# Recognizing the charged surface of RsfS

An arginine projects from a helix of the bacterial ribosomal silencing factor RsfS, on a surface rich in acidic side chains. The starting antibody Fv meets it with two aromatic rings and an aspartate.

Target sequence: MEPTQKAIYAAQAASDGKAENVVVLDVDDISNVTHYYVIFTGLSTTHLRALAKQLEDKMREGGDKPTRIDGTHSANWVVYDYGSVVIHGMLEETRKHYDLERLWGDAPRVDWENIA

Starting Fv: VH: QVQLQQSDAELVKPGASVKISCKASGYTNTNYLMHWVKQKPEQGLEWIGYISIQKGRAKYNEKFKGKATLTADKSSSTAYMQLNSLTSEDSAVYFCKMGDFGYWGQGTTLTVSS VL: DIVMTQSQKFMSTSLGNRVSVTCKASQNVHYWLAWFQQKPGQSPKTLIYSATNRDSGVPDRFTGSGSGTDFTLTINNVQSEDLAEYFCQQYDKVPYTFGGGTKLEIK

Predicted complex (target, then binder):
């Protein structure tokens, strides 16, 4: 998939899995590492694991494999590295603590909700 | 501590062009967007656009396409805004703003008089 | 374009009181909302980002609340230095847009 389509697809998959506060940040103008961050909140560590499985399955259907998945099975934070897209799944408390939106808060948002 | 220093106030005639500068100090990273904002008395604030200091790419409010041209010099951490074909409607205070939310320039007053 | 509406253009209060400034967005902007303070003759100063987070050095008597389309800046224990105009701005979707401002008077 193209990077933008990949980011939107990941966000929609997270939303379909009932993740909360799903956001897509376009960091291409401010990062040399990736083009998009996708950030979402899971309700529990069990929910984060279910979302991880659903996300991996959906991305594979689109022809994509992660380069790396970090965050371990006991963590409140899972990172999926798809190269041009880096995905962060976190519990709400962890998301507030690390405040990635502050770190990348200048990054334009991608509208992933209203794609026909 | 980050500070944004803008160029001095300008008094110009209609039809002229002006180039306003905004120099960032106290921040050595180039991974930010510099935004530009127009403020007229009684009309509030308008977002003009931003420029990536690192990559030199600009995005404009459609309202200001053709009026404003944004450029940057990453080696000096300086952003520039050129305003063309000036009219009295361009008389305003112009601010630069580093997109990390807490840093505004002091403003540059532009007066276009006939 | 997303229209940001601050329905109260002027507010008047006394020292020590609590005041609330409201901001409404014409579309969902999630939490990508900032509040700015501008004193006469000065540049704006950022108070709140991400709807609820105080910027560095901002006193804790300033609080932001809300999400989606309805947002509030609350100033507790109003001080004389709070005489200013307050603007909201959405930064969810380009073009970023500002509210019309609310001028706070202190008796």
């Amino acid at each position: 998939m193209e990077p933008t389509q990949k980011a939107i697809y990941a966000a929609q998959a997270a939303s379909d899995g009932k993740a909360e506060n799903v956001v897509v940040l376009d960091v291409d103008d401010i990062s040399n590492v990736t083009h998009y961050y996708v950030i979402f909140t899971g309700l529990s560590t069990t929910h984060l694991r279910a979302l991880a499985k659903q996300l991996e399955d959906k991305m594979r259907e689109g022809g994509d494999k992660p380069t790396r998945i970090d965050g371990t099975h006991s963590a409140n934070w899972v990172v999926y590295d798809y190269g041009s897209v880096v995905i962060h799944g976190m519990l709400e408390e962890t998301r507030k603590h690390y405040d990635l939106e502050r770190l990348w808060g200048d990054a334009p948002r991608v509208d992933w909700e209203n794609i026909a | 501590q980050v500070q944004l220093q803008q160029s001095d106030a300008e008094l110009v005639k209609p039809g002229a062009s002006v180039k306003i500068s905004c120099k960032a100090s106290g921040y050595t990273n180039t991974n930010y967007l510099m935004h530009w904002v127009k403020q007229k008395p009684e009309q509030g604030l308008e977002w003009i656009g931003y420029i990536s200091i690192q990559k030199g790419r600009a995005k404009y409010n459609e309202k200001f396409k053709g009026k404003a041209t944004l450029t940057a010099d990453k080696s000096s951490s300086t952003a520039y805004m050129q305003l063309n074909s000036l009219t009295s409607e361009d008389s305003a205070v112009y601010f630069c703003k580093m997109g990390d939310f807490g840093y505004w320039g002091q403003g540059t007053t532009l007066t276009v008089s006939s | 374009d997303i229209v940001m509406t601050q329905s109260q253009k002027f507010m008047s209060t006394s020292l020590g009181n609590r005041v609330s400034v409201t901001c409404k967005a014409s579309q969902n902007v999630h939490y990508w909302l900032a509040w700015f303070q501008q004193k006469p003759g000065q540049s704006p100063k950022t108070l709140i980002y991400s709807a609820t987070n105080r910027d560095s050095g901002v006193p804790d008597r300033f609080t932001g609340s809300g999400s989606g389309t309805d947002f509030t800046l609350t100033i507790n224990n109003v001080q004389s230095e709070d005489l200013a105009e307050y603007f909201c701005q959405q930064y969810d979707k380009v073009p970023y847009t500002f509210g019309g401002g609310t001028k706070l008077e202190i008796k």

Nothing here is measured in a laboratory: the structures are computed, and each effect is judged from the predicted interface. Numbering is sequential along each chain. Binder residues are labelled heavy or light, and all others belong to the target.

## The Asp28 loop and Pro108

In round 1, heavy p.Asn31Tyr with heavy p.Lys55Phe, compared with the starting design, is predicted to reduce affinity. Heavy Asn31 originally rests against Ile30, while heavy Lys55 forms a salt bridge to Asp28 and hydrogen bonds to the loop's backbone. Phenylalanine can make neither kind of bond, a plausible cost, though the variant cannot be placed reliably.

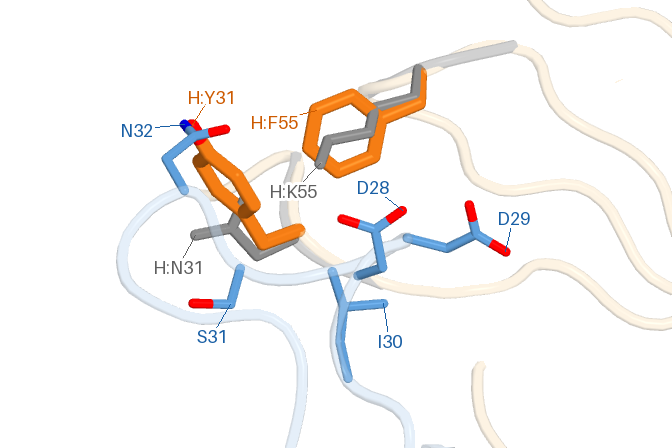
Heavy p.Lys55Phe and p.Asn31Tyr laid onto the earlier pose beside Asp28 to Asn32, with old side chains gray, new ones orange and target residues blue. In every panel, a dashed line is a polar contact in that particular model; only those that persist from model to model count as bonds in the text.

Round 2 combines heavy p.Ser52Thr and light p.Tyr96Asn, which in silico should lower affinity. Heavy Ser52 hydrogen-bonds to the Asp29 backbone, and light Tyr96 grazes Pro108. An extra methyl group might crowd that bond, but the new pose is uncertain.

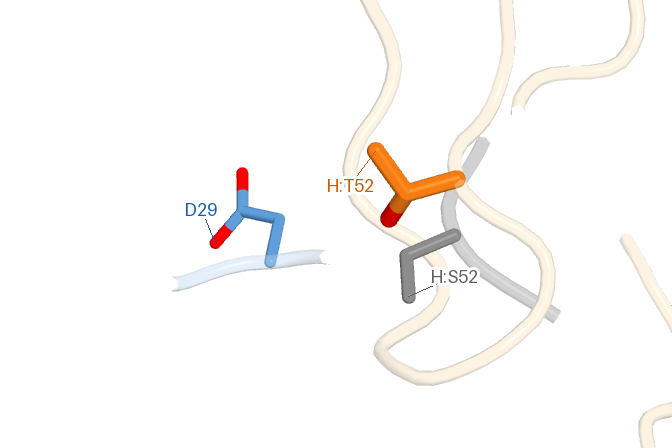
Heavy p.Ser52Thr beside Asp29.

With heavy p.Tyr50Glu and light p.Tyr91Met in round 3, modelled engagement likely fades sharply. Heavy Tyr50 lies against Pro108, and the backbone of light Tyr91 bonds to Arg109. No dependable pose emerges, but glutamate seems a poor substitute for a ring against proline.

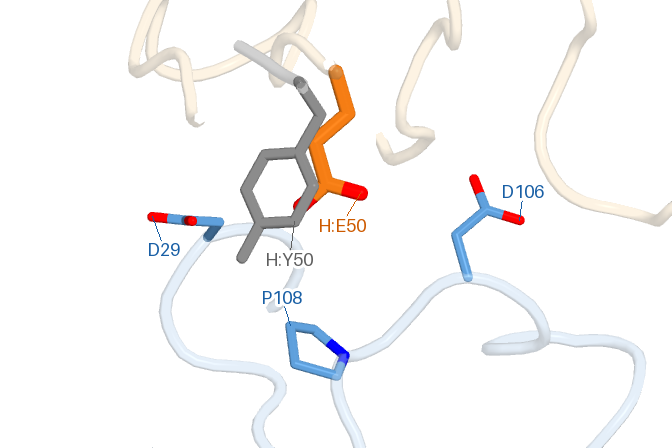
Heavy p.Tyr50Glu with Asp29, Asp106 and Pro108.

Following heavy p.Tyr50Met, heavy p.Gln54His and light p.Tyr31Phe in round 4, predicted binding is reduced. The ring on Pro108 goes, as does the hydroxyl of light Tyr31, a residue that bonds to Arg95 and Glu101. Heavy Gln54 only skims the Asp28 loop. Without a trustworthy pose, the cause stays open.

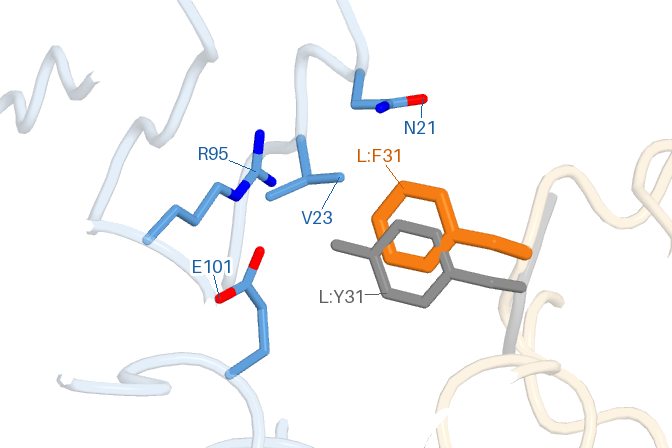
Light p.Tyr31Phe with Asn21, Val23, Arg95 and Glu101.

## Around Asp106

In round 5, the combination of heavy p.Asp100Asn, light p.His30Lys and light p.Asp92Asn is predicted to enhance affinity greatly over the starting design. Heavy residue 100 trades a backbone bond to Arg102 for hydrogen bonds with Gly105 and Asp106. At light 30, a hydrogen bond to Glu113 becomes a salt bridge. Light 92 still just brushes Arg109, and light Tyr31 lets go of Arg95. Shedding negative charge probably suits this acidic surface, although no mutation is tested alone. All three carry forward.

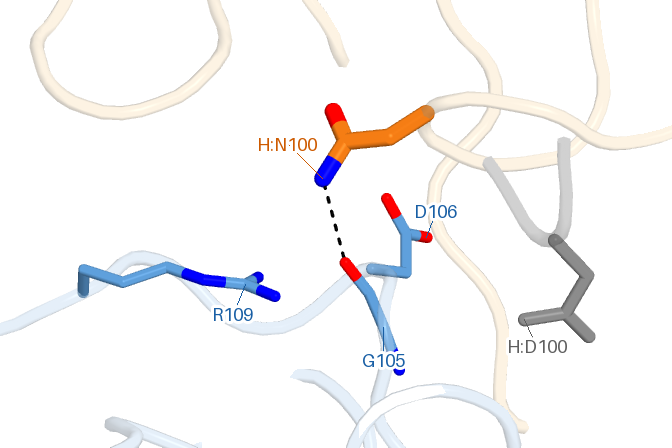
Heavy p.Asp100Asn with Gly105, Asp106 and Arg109, the old binder laid onto the new pose.

In silico, round 6's heavy p.Phe101Asp and light p.Asn92Pro should lower affinity. Light Pro92 gains packing and a backbone bond with Arg109. However, heavy Asp101 scarcely reaches Arg102, where the ring covers both Arg102 and Gly105, and heavy Asn100 loses bonds to Gly105 and Asp106. These losses appear to dominate.

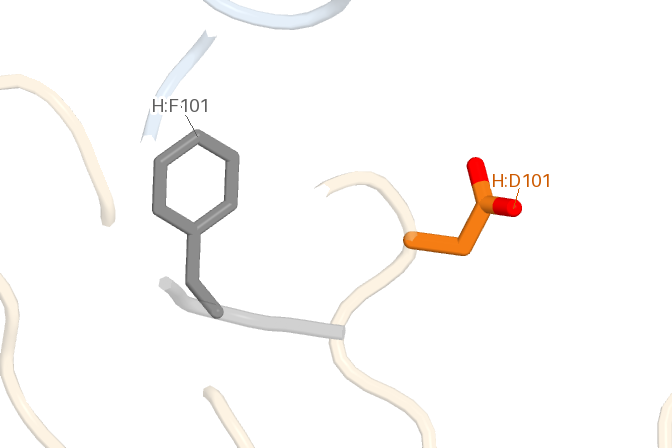
Heavy p.Phe101Asp, the old binder laid onto the new pose.

In round 7, the heavy p.Leu33Val, light p.Tyr91Glu variant's computed engagement likely fades. The shorter valine still touches Asp106 but gives up Ile30 and a backbone bond to Asp106. Light Glu91 swaps packing on Arg109 for a backbone bond and brings its charge near Asp106, where repulsion is expected.

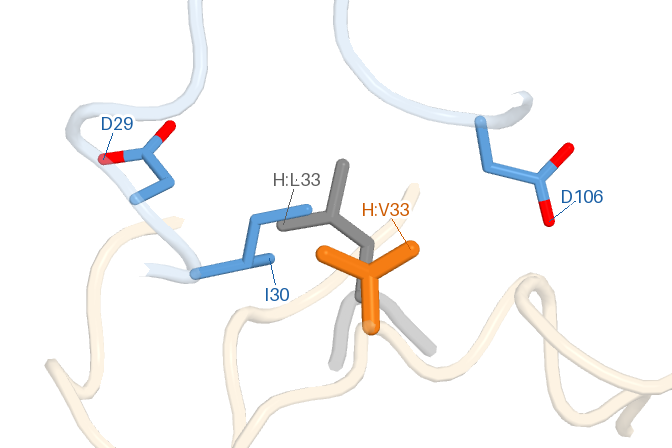
Heavy p.Leu33Val with Asp29, Ile30 and Asp106.

## Ile30 and Arg102

Following heavy p.Asn31Tyr and light p.Tyr49Glu in round 8, predicted binding is essentially unaltered, and neither is kept. Heavy Tyr31 extends its contact from Ile30 to Ser31 and Asn32. Light Glu49 exchanges the tyrosine's hold on Asp99 for a salt bridge to Arg102, while heavy Leu33 and heavy His35 lose contacts with Asp106. Gains and losses may cancel. Tolerance of heavy Tyr31 here hints that losing heavy Lys55 is the cost in round 1.

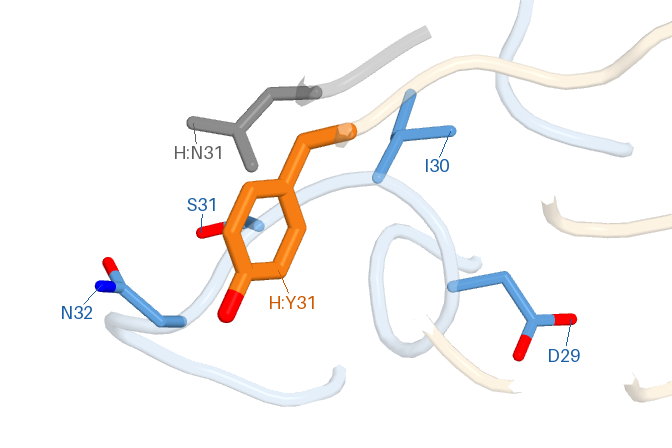
Heavy p.Asn31Tyr beside Asp29 to Asn32.

In round 9, heavy p.Asn31Gln with light p.Tyr31Glu, compared with the best design so far, is predicted to preserve affinity. Glutamine keeps the Ile30 contact, while light 31 loses its bond to Glu101, which therefore seems dispensable. The pair is not adopted.

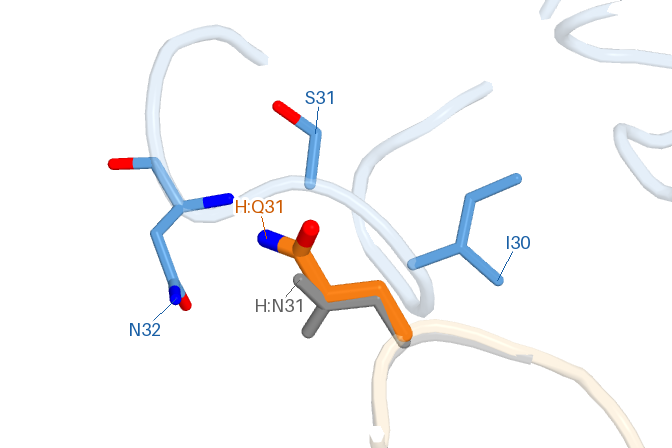
Heavy p.Asn31Gln with Ile30, Ser31 and Asn32.

Round 10 brings heavy p.Gly99Leu and light p.Asp55Ser, which in silico should lower affinity. Heavy 99, previously marginal, gains a backbone bond to Asp106. Arg102, however, loses both its salt bridge to light Asp55 and its contact with heavy Phe101, probably the greater change.

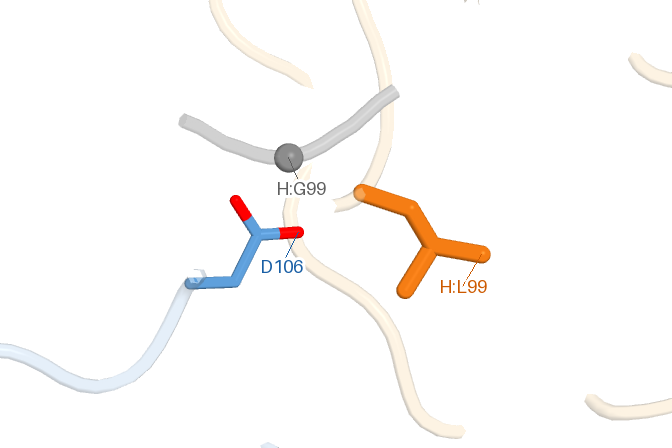
Heavy p.Gly99Leu beside Asp106.

## Between Glu101 and Arg109

With light p.Tyr31Leu and light p.Trp32Lys in round 11, modelled engagement likely fades steeply. Beforehand, the tyrosine bonds to Glu101 and the tryptophan spans Val23, Glu101 and Arg109. Lysine might be repelled by Arg109, but the variant's placement is too doubtful to tell.

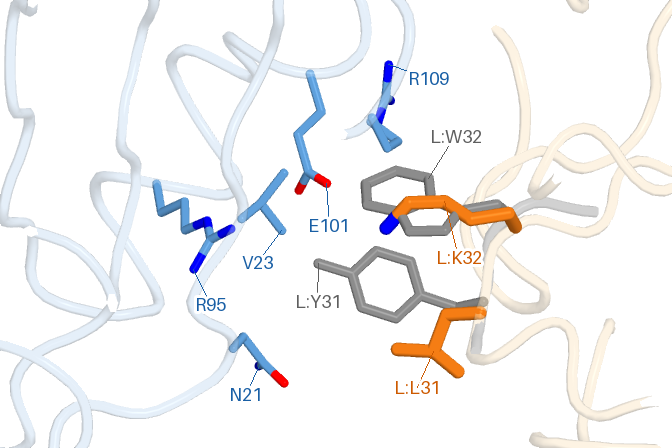
Light p.Trp32Lys and p.Tyr31Leu with Val23, Glu101 and Arg109.

Following light p.Trp32Ala and light p.Ser50Asn in round 12, predicted binding is enhanced. Of the tryptophan's partners, alanine retains only Arg109. Light 50, formerly without a stable contact, edges toward Glu101 and Arg109, and light Tyr31 settles on Asn21. The large ring is evidently unnecessary, though these contacts do not clearly explain the gain. Both mutations are kept.

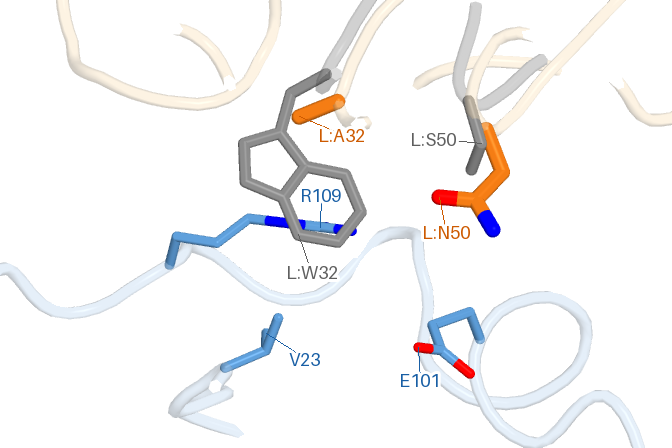
Light p.Trp32Ala and p.Ser50Asn with Val23, Glu101 and Arg109.

## Along the Asp28 to Asn32 stretch

In round 13, heavy p.Gln54Leu with light p.Asn53Met is predicted to enhance affinity over the best design so far. Where glutamine merely grazes Asn32, leucine lies against Ile30 and Ser31, plausibly burying nonpolar surface. Light 53 remains peripheral, near Lys96 and Asp99, while light Tyr49 gains packing against Asp99. Both mutations carry forward.

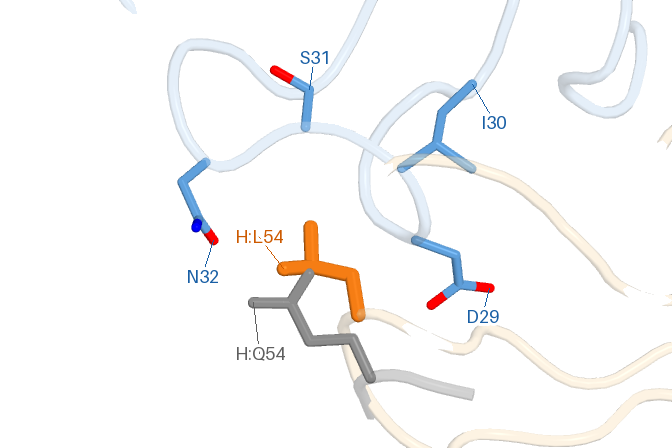
Heavy p.Gln54Leu beside Asp29 to Asn32.

In silico, round 14's heavy p.Leu54Lys, heavy p.Arg57Lys and light p.Asn92Asp should lower affinity. Heavy Lys54 bonds to the loop's backbone but leaves Ile30. Heavy Lys57 keeps neither of the arginine's salt bridges to Asp28 and Asp29, suggesting that charge alone is insufficient. Light 92 stays marginal, and several Asp106 contacts disappear.

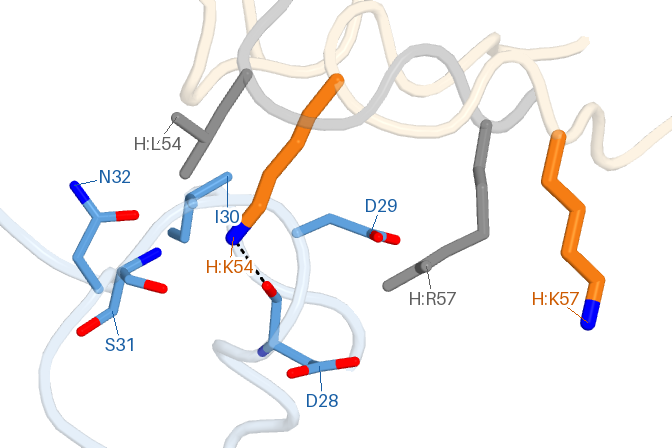
Heavy p.Leu54Lys and p.Arg57Lys beside Asp28 to Asn32.

In round 15, the heavy p.Leu33Ile, light p.Lys30Arg variant's computed engagement likely fades. Arginine preserves the Glu113 salt bridge and adds contact with Trp112. Isoleucine holds Ile30 but loses Asp106, and the heavy His35 bond to Asp106 also goes. As with valine, branching near the backbone may fit poorly at heavy 33.

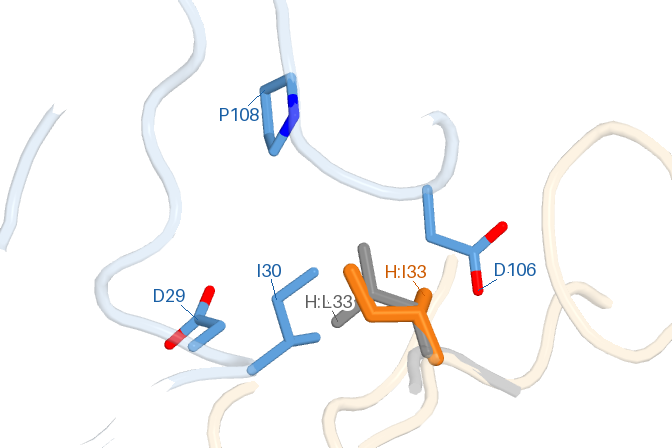
Heavy p.Leu33Ile with Asp29, Ile30, Asp106 and Pro108.

## The Arg102 helix and Pro108

Following light p.Asp55Trp and light p.Tyr96Val in round 16, predicted binding is reduced. Tryptophan leans on Arg102, and light Ser56 gains a hydrogen bond to it, but these apparently cannot replace the salt bridge. Light 96 loses its faint touch on Pro108, and contacts with Asp106 thin out.

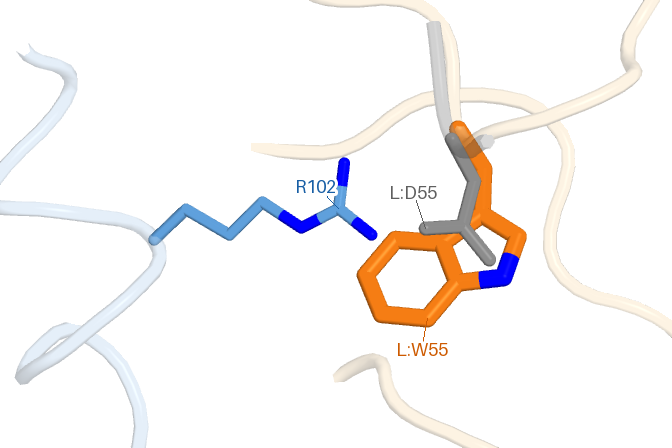
Light p.Asp55Trp beside Arg102.

In round 17, heavy p.Tyr50Ser with light p.Asn50Phe, compared with the best design so far, is predicted to reduce affinity greatly. Phenylalanine meets Glu101 more fully than asparagine does, but serine no longer reaches Pro108. Light Ala32 also leaves Arg109, and heavy Asn100 loses a bond to the Asp106 backbone. Uncovering the proline is a plausible contributor.

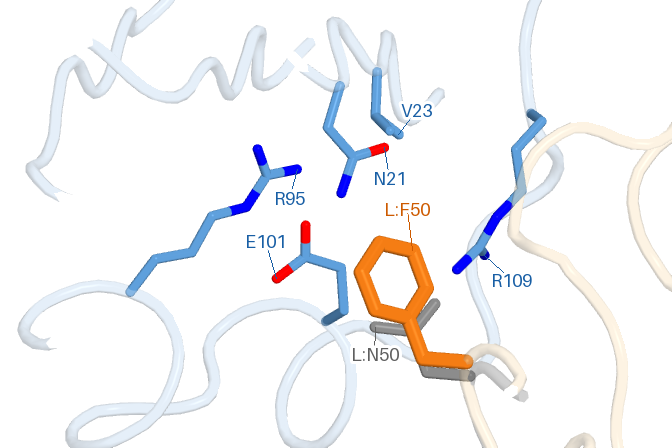
Light p.Asn50Phe with Val23, Glu101 and Arg109.

## What RsfS asks of a binder

The best design overall comes from round 13, with a confidently modelled interface and far better predicted binding than the start. It carries heavy p.Gln54Leu and p.Asp100Asn, and light p.His30Lys, p.Trp32Ala, p.Ser50Asn, p.Asn53Met and p.Asp92Asn.

Final Fv: VH: QVQLQQSDAELVKPGASVKISCKASGYTNTNYLMHWVKQKPEQGLEWIGYISILKGRAKYNEKFKGKATLTADKSSSTAYMQLNSLTSEDSAVYFCKMGNFGYWGQGTTLTVSS VL: DIVMTQSQKFMSTSLGNRVSVTCKASQNVKYALAWFQQKPGQSPKTLIYNATMRDSGVPDRFTGSGSGTDFTLTINNVQSEDLAEYFCQQYNKVPYTFGGGTKLEIK

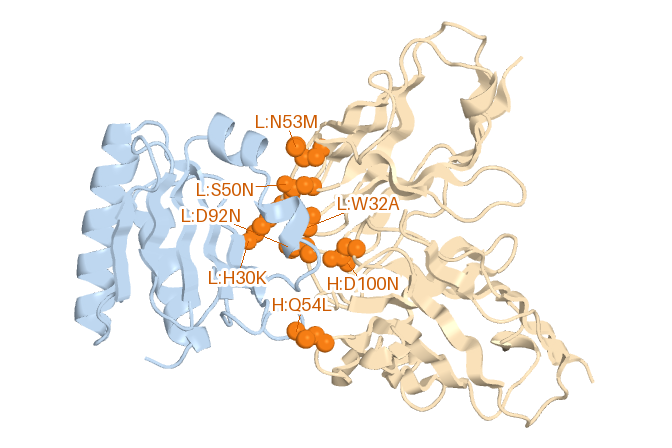
The final complex, with the target pale blue, the binder pale orange and side chains that differ from the start as orange spheres.

Because mutations always come in groups, each position's role is an inference. The predictions favor locally matched charges: heavy Lys55 and heavy Arg57 against Asp28 and Asp29, light Lys30 against Glu113, and light Asp55 against Arg102. Around Gly105 and Asp106, they favor neutral hydrogen-bond partners such as heavy Asn100 and heavy His35.

For packing, they favor aromatic rings at heavy 50 on Pro108 and heavy 101 on Arg102, with leucines at heavy 33 and heavy 54 on Ile30. Light 32 can be small, and position 31 of either chain tolerates some change. The predictions argue against adding acids near Asp106, putting valine or isoleucine at heavy 33, removing the ring from Pro108, or giving up an established salt bridge.